Tuning a nanobody against bacterial ribosomal protein uS8

The target, small ribosomal subunit protein uS8: MNFMDSISNMIIMLKNASLAGKESISFPSSKIKNAIAECLKKEGYVGQVSKKVKKGFPVLEIELVYTDKTPKITEVERISKQSRRVYFKMKDIHSIRNGSGLLVLSTPKGILSGKEARKEQVGGEALFKLW

The starting nanobody: QVQLQESGGGLVQAGGSLRLSCAASGQGVRNYYMGWFRQAPGKEREFVALISPDGSDTYYADSVQGRFTISRDNAETTVYLQMNSLKPEDTAVYYCAAFYGSWLQSGNPQFYWGQGTQVTVSS

Backbone model:
């Protein structure tokens, strides 16, 4: 496939930049990428999320997180794809890796982690998981 | 090597609509982010809208949010800007732009521009 969806590109780049030890990574600005980045920040998987301009172009810059030189993000898995959307009801949402990982969903209440979606009693489209 | 050609500009009354098109050609252009910028007389070129290679992700300048819609047809390698509720302040030369997403990670990829198309909104 010559194309990869925007979310897949984002999470793969986050993983690769983290494994390479980079301080931050930048993406072309997007409402959904900003919402994903804020969700990841809230759950401690990334640091500061900043809107910047490079050569006139709006850019989302994301600070990467490390503990004892180990990146917080080590693996990513795209769940829902354009060819097949995957939806979870609130009751079907489960912890990832005994609470050490993160499931991210698009819900009627915004981009939420699995934990937040259960607390808010909503289901949604399962975008990806990471750990 | 990417070539971009804009069309669809013109004169329109305030409150009216126009649809801009940008025909793109070149190897791998379907994998490029594409967008629209504009330059009004006496002003710097400013960002208007952006769309991802697969068309699934868009972003707009605050000044056009809710009035303009960017879309793309990858079968035809064409990007559109539907401009509704036009205001005199939208008067500008509109430029199509293309770039490969890794530019932001790896430094200096080519940023391609079209020749521009004039949009004039009369009161």
């Amino acid at each position: 496939m010559n194309f990869m969806d925007s979310i897949s590109n984002m999470i793969i780049m986050l993983k690769n930049a983290s494994l390479a030890g980079k301080e931050s990574i930048s993406f072309p600005s997007s409402k959904i990428k900003n919402a994903i980045a804020e969700c990841l920040k809230k759950e401690g998987y990334v640091g500061q999320v900043s809107k910047k301009v490079k050569k006139g172009f709006p850019v989302l810059e994301i600070e990467l997180v490390y503990t004892d030189k180990t990146p917080k993000i080590t693996e990513v898995e795209r769940i829902s794809k354009q060819s097949r959307r995957v939806y979870f009801k609130m009751k079907d949402i489960h912890s990832i890796r005994n609470g050490s990982g993160l499931l991210v969903l698009s819900t009627p209440k915004g981009i939420l982690s699995g934990k937040e979606a259960r607390k808010e009693q909503v289901g949604g489209e399962a975008l990806f998981k990471l750990w | 090597q990417v070539q971009l050609q804009e069309s669809g500009g013109g004169l329109v009354q305030a409150g009216g609509s126009l649809r801009l098109s940008c025909a793109a050609s070149g190897q791998g252009v379907r994998n490029y982010y594409m967008g629209w910028f504009r330059q009004a007389p006496g002003k710097e070129r400013e960002f208007v809208a952006l769309i991802s290679p697969d068309g699934s992700d868009t972003y707009y300048a605050d000044s056009v949010q809710g009035r303009f819609t960017i879309s793309r047809d990858n079968a035809e390698t064409t990007v559109y800007l539907q401009m509704n509720s036009l205001k005199p302040e939208d008067t500008a030369v509109y430029y199509c732009a293309a770039f490969y997403g890794s530019w932001l990670q790896s430094g200096n990829p080519q940023f391609y521009w079209g020749q521009g198309t004039q949009v004039t909104v009369s009161s």

The site centres on target Pro28, Phe57 and Pro58, a nonpolar patch covered mostly by aromatic side chains of the binder. Beside it, the binder's CDR3 loop reaches target Met13 on a helix and Ile25 to Phe27 on a strand. Residues are numbered sequentially along each chain, not by an antibody scheme. All structures here are predictions, and effects on binding come from scoring their interfaces, not from measurement. Each variant is made from the best design so far, called the working design, and compared with it.

1. What happens with proline in place of Trp103 and glutamate in place of Gln105, both in CDR3? The variant scores far below the starting design. Trp103 has no stable contact beforehand, while Gln105 rests on target Met13 and Ile25 and hydrogen-bonds to the Ser26 backbone. The variant cannot be placed reliably on the target, and neither substitution can be singled out.

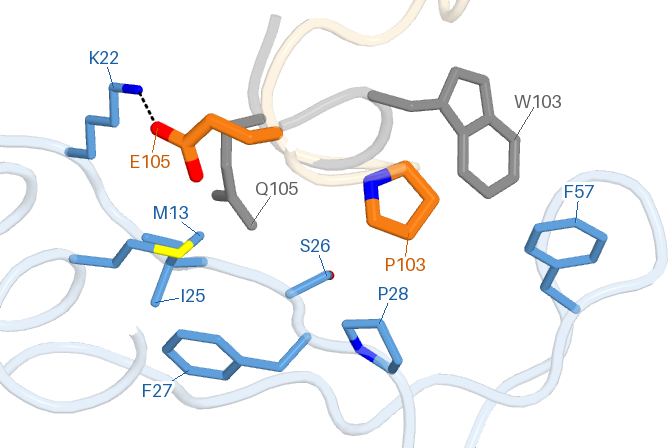
Proline in place of Trp103 and glutamate in place of Gln105 near target Met13, Ile25 and Ser26, with old side chains gray, new ones orange and target residues blue. In every panel, a dashed line is a polar contact in that particular model; the text follows the consensus of the predictions, so the two can differ.

2. How does the binder fare with phenylalanine in place of Asn31 in CDR1 and lysine in place of Tyr59 in CDR2? Predicted affinity decreases sharply. Asn31 only grazes target Phe3, but Tyr59 lies against target Ser29, Ser30 and Pro58. A flexible, charged lysine may be a poor stand-in for that ring, though no dependable pose emerges to confirm it.

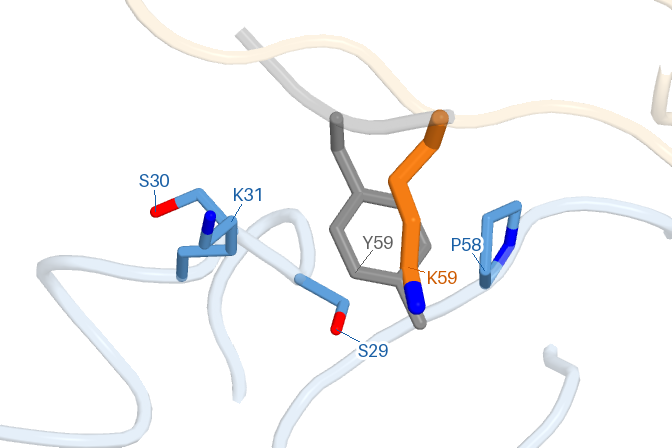
Lysine in place of Tyr59, beside target Ser29, Ser30 and Pro58.

3. What about aspartate in place of both Asn31 and CDR3's Phe99? This pair is predicted to weaken binding greatly, leaving the pose uncertain. Asn31 is peripheral, whereas Phe99 covers target Pro28 and Phe57. Burying a charge against nonpolar rings is costly, which makes position 99 the likelier cause.

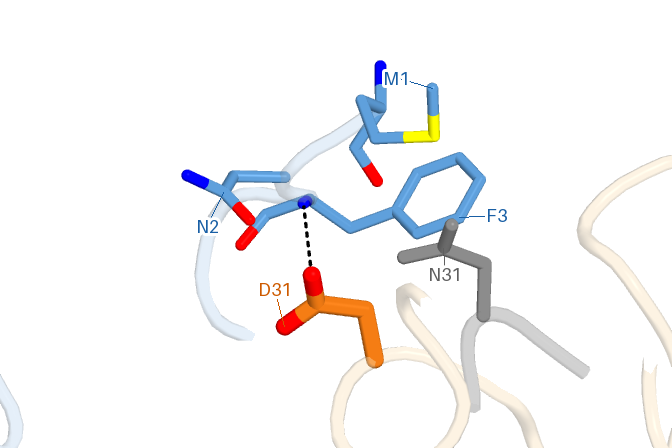
Aspartate in place of Asn31, near target Met1, Asn2 and Phe3.

4. What follows from serine in place of Arg30 in CDR1 and phenylalanine in place of Leu50 in CDR2? The variant scores above the starting design and becomes the working design. Ser30 gives up a faint touch on target Phe3. Leu50 meets only target Phe57, while Phe50 also reaches Pro28, Ser29 and Pro58. Elsewhere, binder Asn108 gains a hydrogen bond to target Lys55, and binder Asp57 loses one to target Ser6. The broader ring plausibly fills the patch better in this pose, but its effect is not isolated.

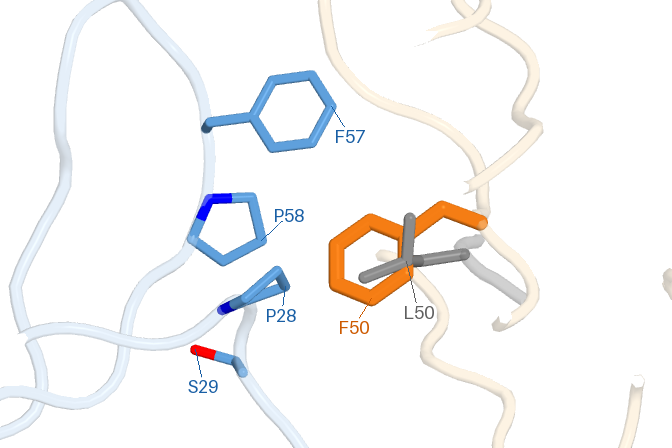
Phenylalanine in place of Leu50, with target Pro28, Ser29, Phe57 and Pro58.

5. How does CDR2 respond to glutamine in place of Asp57 and leucine in place of Tyr59? The result is far inferior by the score. The substitutions remove both the carboxylate that hydrogen-bonds to target Ser30 and the ring lying along target Ser29, Ser30 and Pro58. Either loss could matter, and the new complex is too uncertain to interpret.

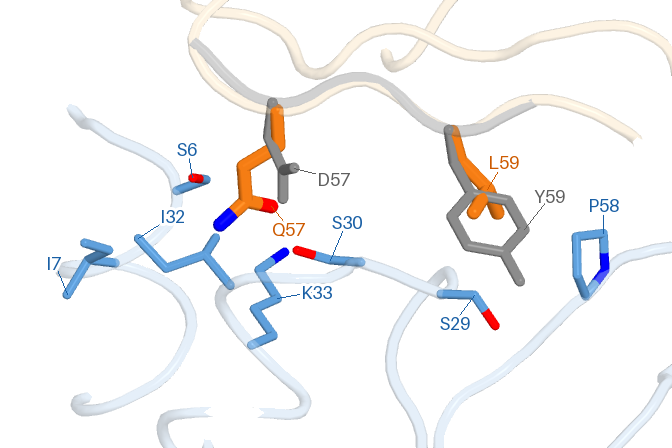
Glutamine in place of Asp57 and leucine in place of Tyr59, laid onto the earlier pose near target Ser29, Ser30 and Pro58.

6. What if arginine returns in place of Ser30, with leucine in place of Tyr100 in CDR3? Predicted affinity increases, and both substitutions join Phe50 in the working design. Neither position holds a steady contact before or after, and binder Phe50 even loses touch with target Pro58. The contacts do not explain this gain.

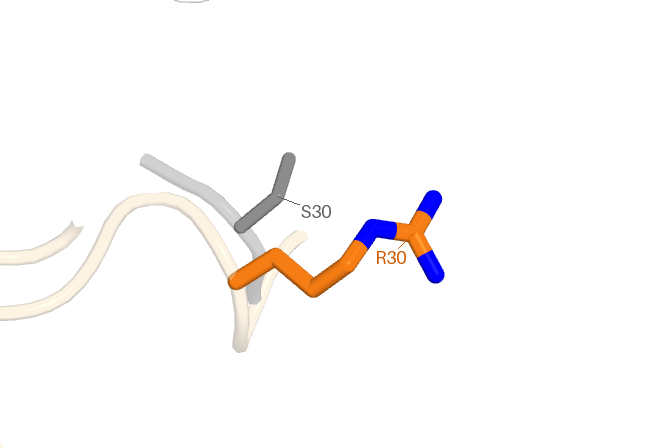
Arginine in place of Ser30, with no target residue close enough to draw.

7. Where do threonine in place of Pro53 in CDR2 and aspartate in place of Asn108 in CDR3 lead? They are predicted to diminish binding. Pro53 sits against target Phe3, whereas Thr53 merely brushes target Met4. Asp108 loses the light contact of Asn108 with target Lys55, despite carrying the opposite charge to lysine. Binder Phe47 gains contact with target Phe57, evidently without making up the difference.

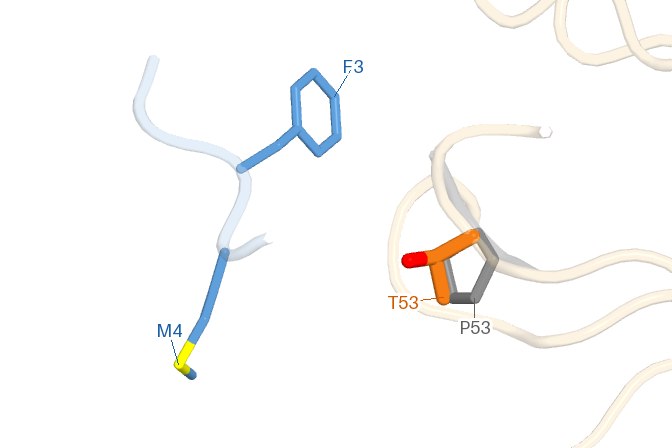
Threonine in place of Pro53, near target Phe3 and Met4.

8. What comes of tryptophan in place of Tyr33 in CDR1, plus leucine in place of Phe99 and tyrosine in place of Pro109 in CDR3? The variant scores far below the working design and has no trustworthy pose. Tyr33 leans on target Pro28 and hydrogen-bonds to Lys33, Phe99 spans target Pro28 and Phe57, and Pro109 meets target Lys55. The replacements remain largely hydrophobic, which suggests that shape, or the Tyr33 hydroxyl, matters too.

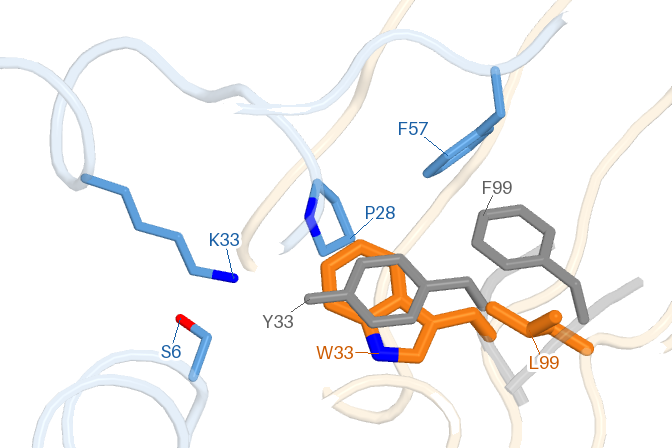
Tryptophan in place of Tyr33 and leucine in place of Phe99, with target Pro28, Lys33 and Phe57.

9. And tryptophan in place of Tyr33 with valine in place of Phe99 and histidine in place of Gln105? Predicted affinity decreases steeply. Both original rings at positions 33 and 99 contact target Pro28, and Gln105 engages target Ile25 and the Ser26 backbone. Valine is probably too short to cover what phenylalanine does, but without a reliable pose the three effects stay entangled.

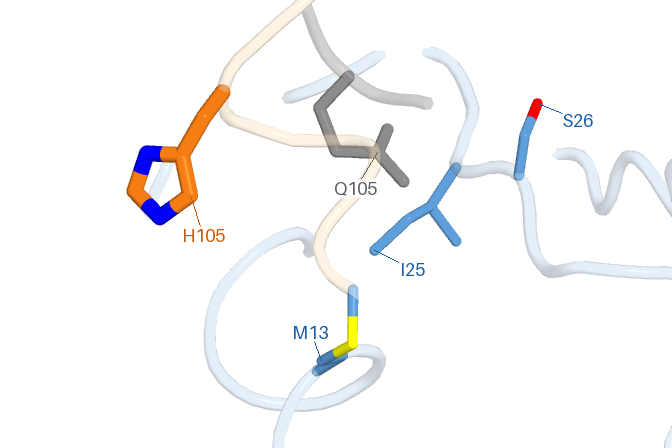
Histidine in place of Gln105, laid onto the earlier pose beside target Met13, Ile25 and Ser26.

10. What is the effect of leucine in place of Phe50 and glutamate in place of Gln105? The variant scores about level with the working design, which is kept. Leu50 retains target Phe57 but lets go of Pro28 and Ser29. The pose shifts, and Glu105 leaves target Ile25 and Ser26 to hydrogen-bond with Ser24 and the backbone of Glu23, close to the latter's negative charge. Among other rearrangements, binder Asn31 gains a hydrogen bond to the target Met4 backbone, and binder Asp57 loses its bond to target Ser30. Gains and losses may roughly cancel.

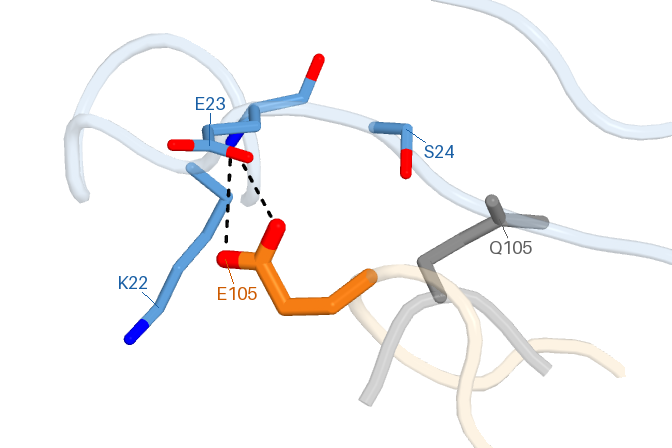
Glutamate in place of Gln105 near target Lys22, Glu23 and Ser24, with the old binder laid onto the new pose.

11. How about asparagine in place of Phe50 and arginine in place of CDR3's Leu104? By the score, this variant is far inferior. Asn50 only skims target Pro28, Ser29 and Phe57. Leu104 nestles against target Ser26, Phe27, Pro28 and Val59, while Arg104 finds no lasting partner, and binder Gln105 also loses its hold on the strand. Polar side chains appear ill suited to these mostly nonpolar surfaces, despite new hydrogen bonds elsewhere to target Ser6.

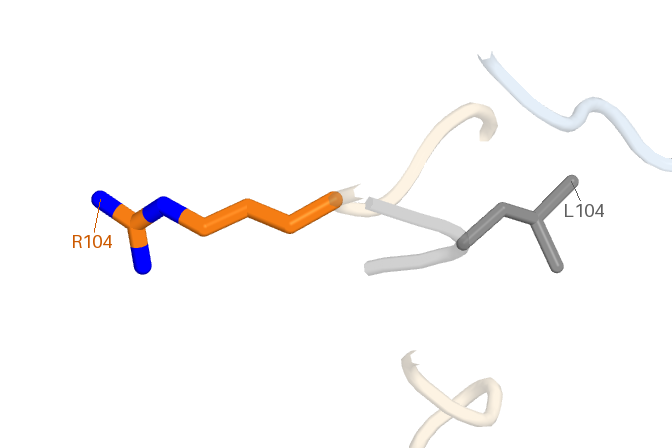
Arginine in place of Leu104, with the old binder laid onto the new pose and no target residue close enough to draw.

12. What do threonine in place of Pro53 and leucine in place of CDR3's Phe111 do? Together they are predicted to weaken binding. Thr53 loses the proline's contact with target Phe3. Leu111 still meets target Phe57, but binder Phe50 trades that residue for target Pro58. Threonine at 53 has now appeared in two inferior variants, which makes it a suspect, although it is not tested alone.

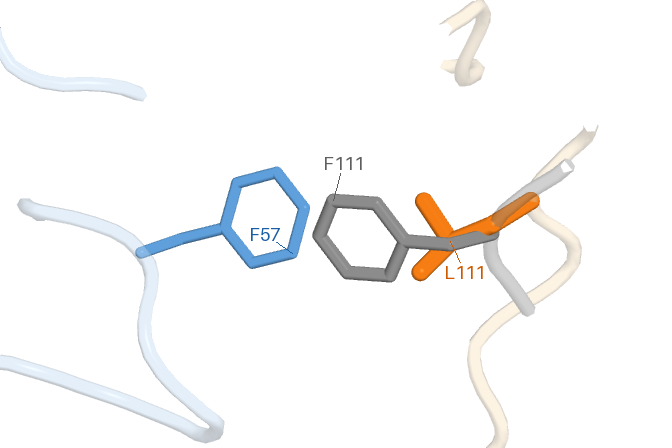
Leucine in place of Phe111, beside target Phe57.

13. How does the design respond to glutamine in place of Phe50 and aspartate in place of Gln105? A large decrease in predicted affinity follows. Gln50 keeps target Phe57 and hydrogen-bonds to the Ser29 backbone, but loses Pro28. In a shifted pose, Asp105 moves to target Lys22 and the backbones of Glu23 and Ser24, while binder Leu104 comes away from target Phe27, Pro28 and Val59. The new hydrogen bonds seem not to repay the lost nonpolar packing.

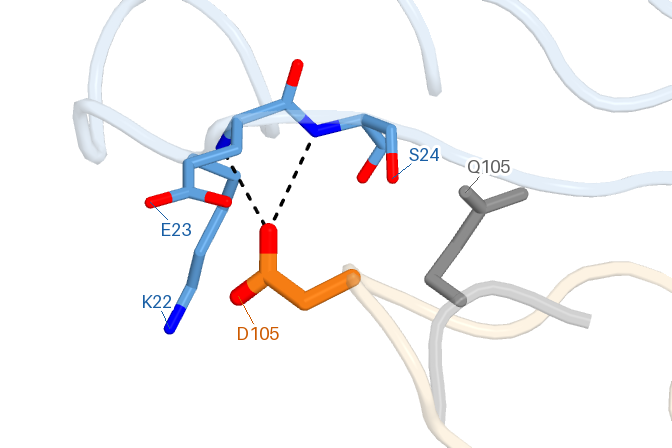
Aspartate in place of Gln105 near target Lys22, Glu23 and Ser24, with the old binder laid onto the new pose.

14. What results from phenylalanine in place of Asn31, leucine in place of Asp57 and valine in place of Phe99? The combination is predicted to diminish binding severely, and no clear pose is found. Asn31 has only a marginal contact with target Phe3 to lose. More likely causes are that leucine cannot reproduce the hydrogen bond to target Ser30 and that valine offers less surface to target Pro28 and Phe57.

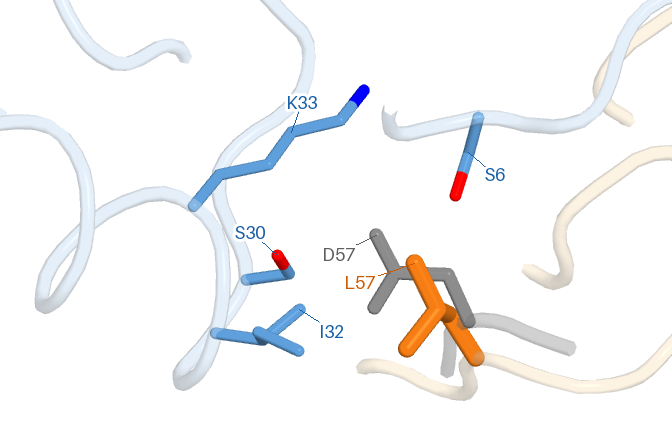
Leucine in place of Asp57, near target Ser6, Ser30 and Lys33.

15. What happens with glycine in place of Pro53, alanine in place of CDR3's Ser102 and glutamate in place of Gln105? These substitutions are predicted to boost binding greatly, and all three are carried forward. Ser102 has no stable contact, but in a shifted pose Ala102 tucks against target Met13, Ile25 and Phe27. Gly53 and Glu105 keep only glancing contacts, with target Phe3 and Ser26 respectively. Binder Arg30 now reaches target Phe3 and binder Phe47 gains target Gly56 and Phe57, while packing on target Ser29 is lost and binder Leu104 leaves target Phe27. A small nonpolar residue settling into a hydrophobic patch is an appealing explanation, though the other two substitutions may enable the shift.

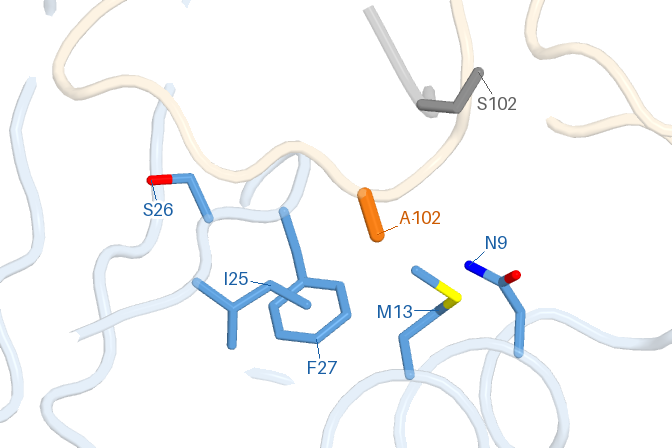
Alanine in place of Ser102, with target Met13, Ile25 and Phe27.

Variant 15 is the best overall and scores far above the start: QVQLQESGGGLVQAGGSLRLSCAASGQGVRNYYMGWFRQAPGKEREFVAFISGDGSDTYYADSVQGRFTISRDNAETTVYLQMNSLKPEDTAVYYCAAFLGAWLESGNPQFYWGQGTQVTVSS

It differs from the starting nanobody by Phe50, Gly53, Leu100, Ala102 and Glu105, and its interface is predicted with confidence.

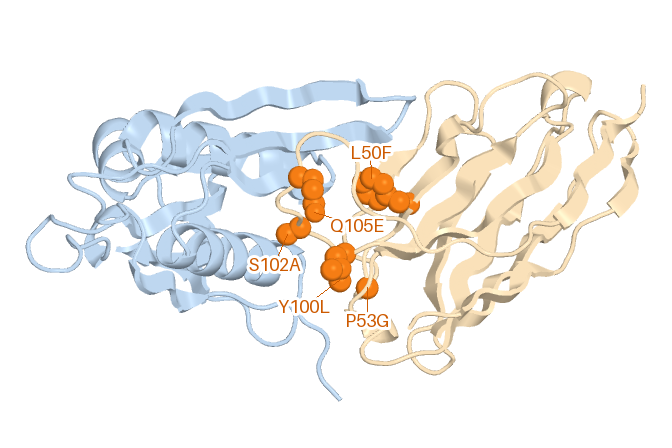
The whole final complex, with the target pale blue, the binder pale orange and the side chains that differ from the start as orange spheres.

The predictions favor an aromatic cover for target Pro28, Phe57 and Pro58, supplied by binder Tyr33, Phe37, Phe47, Phe50, Tyr59, Phe99 and Phe111. In the final model, binder Trp103 joins this cover and pairs its backbone with target Ser26. Nonpolar CDR3 side chains are favored alongside it, with a small Ala102 against target Met13, Ile25 and Phe27, and Leu104 against target Lys22 and Ile25. Polar contacts complete the interface: target Lys33 takes a hydrogen bond from binder Tyr33 and a salt bridge from binder Asp57, while binder Gly101 and Ser106 hydrogen-bond to target Asn9 and Glu61, respectively.

Because substitutions always come in groups here, the cautions apply to combinations. The predictions disfavor those that replace binder Tyr33, Asp57, Tyr59 or Phe99, or that introduce a polar amide at 50, threonine at 53, proline at 103 or arginine at 104. Above all, they favor keeping the nonpolar packing intact over trading it for extra charges or hydrogen bonds.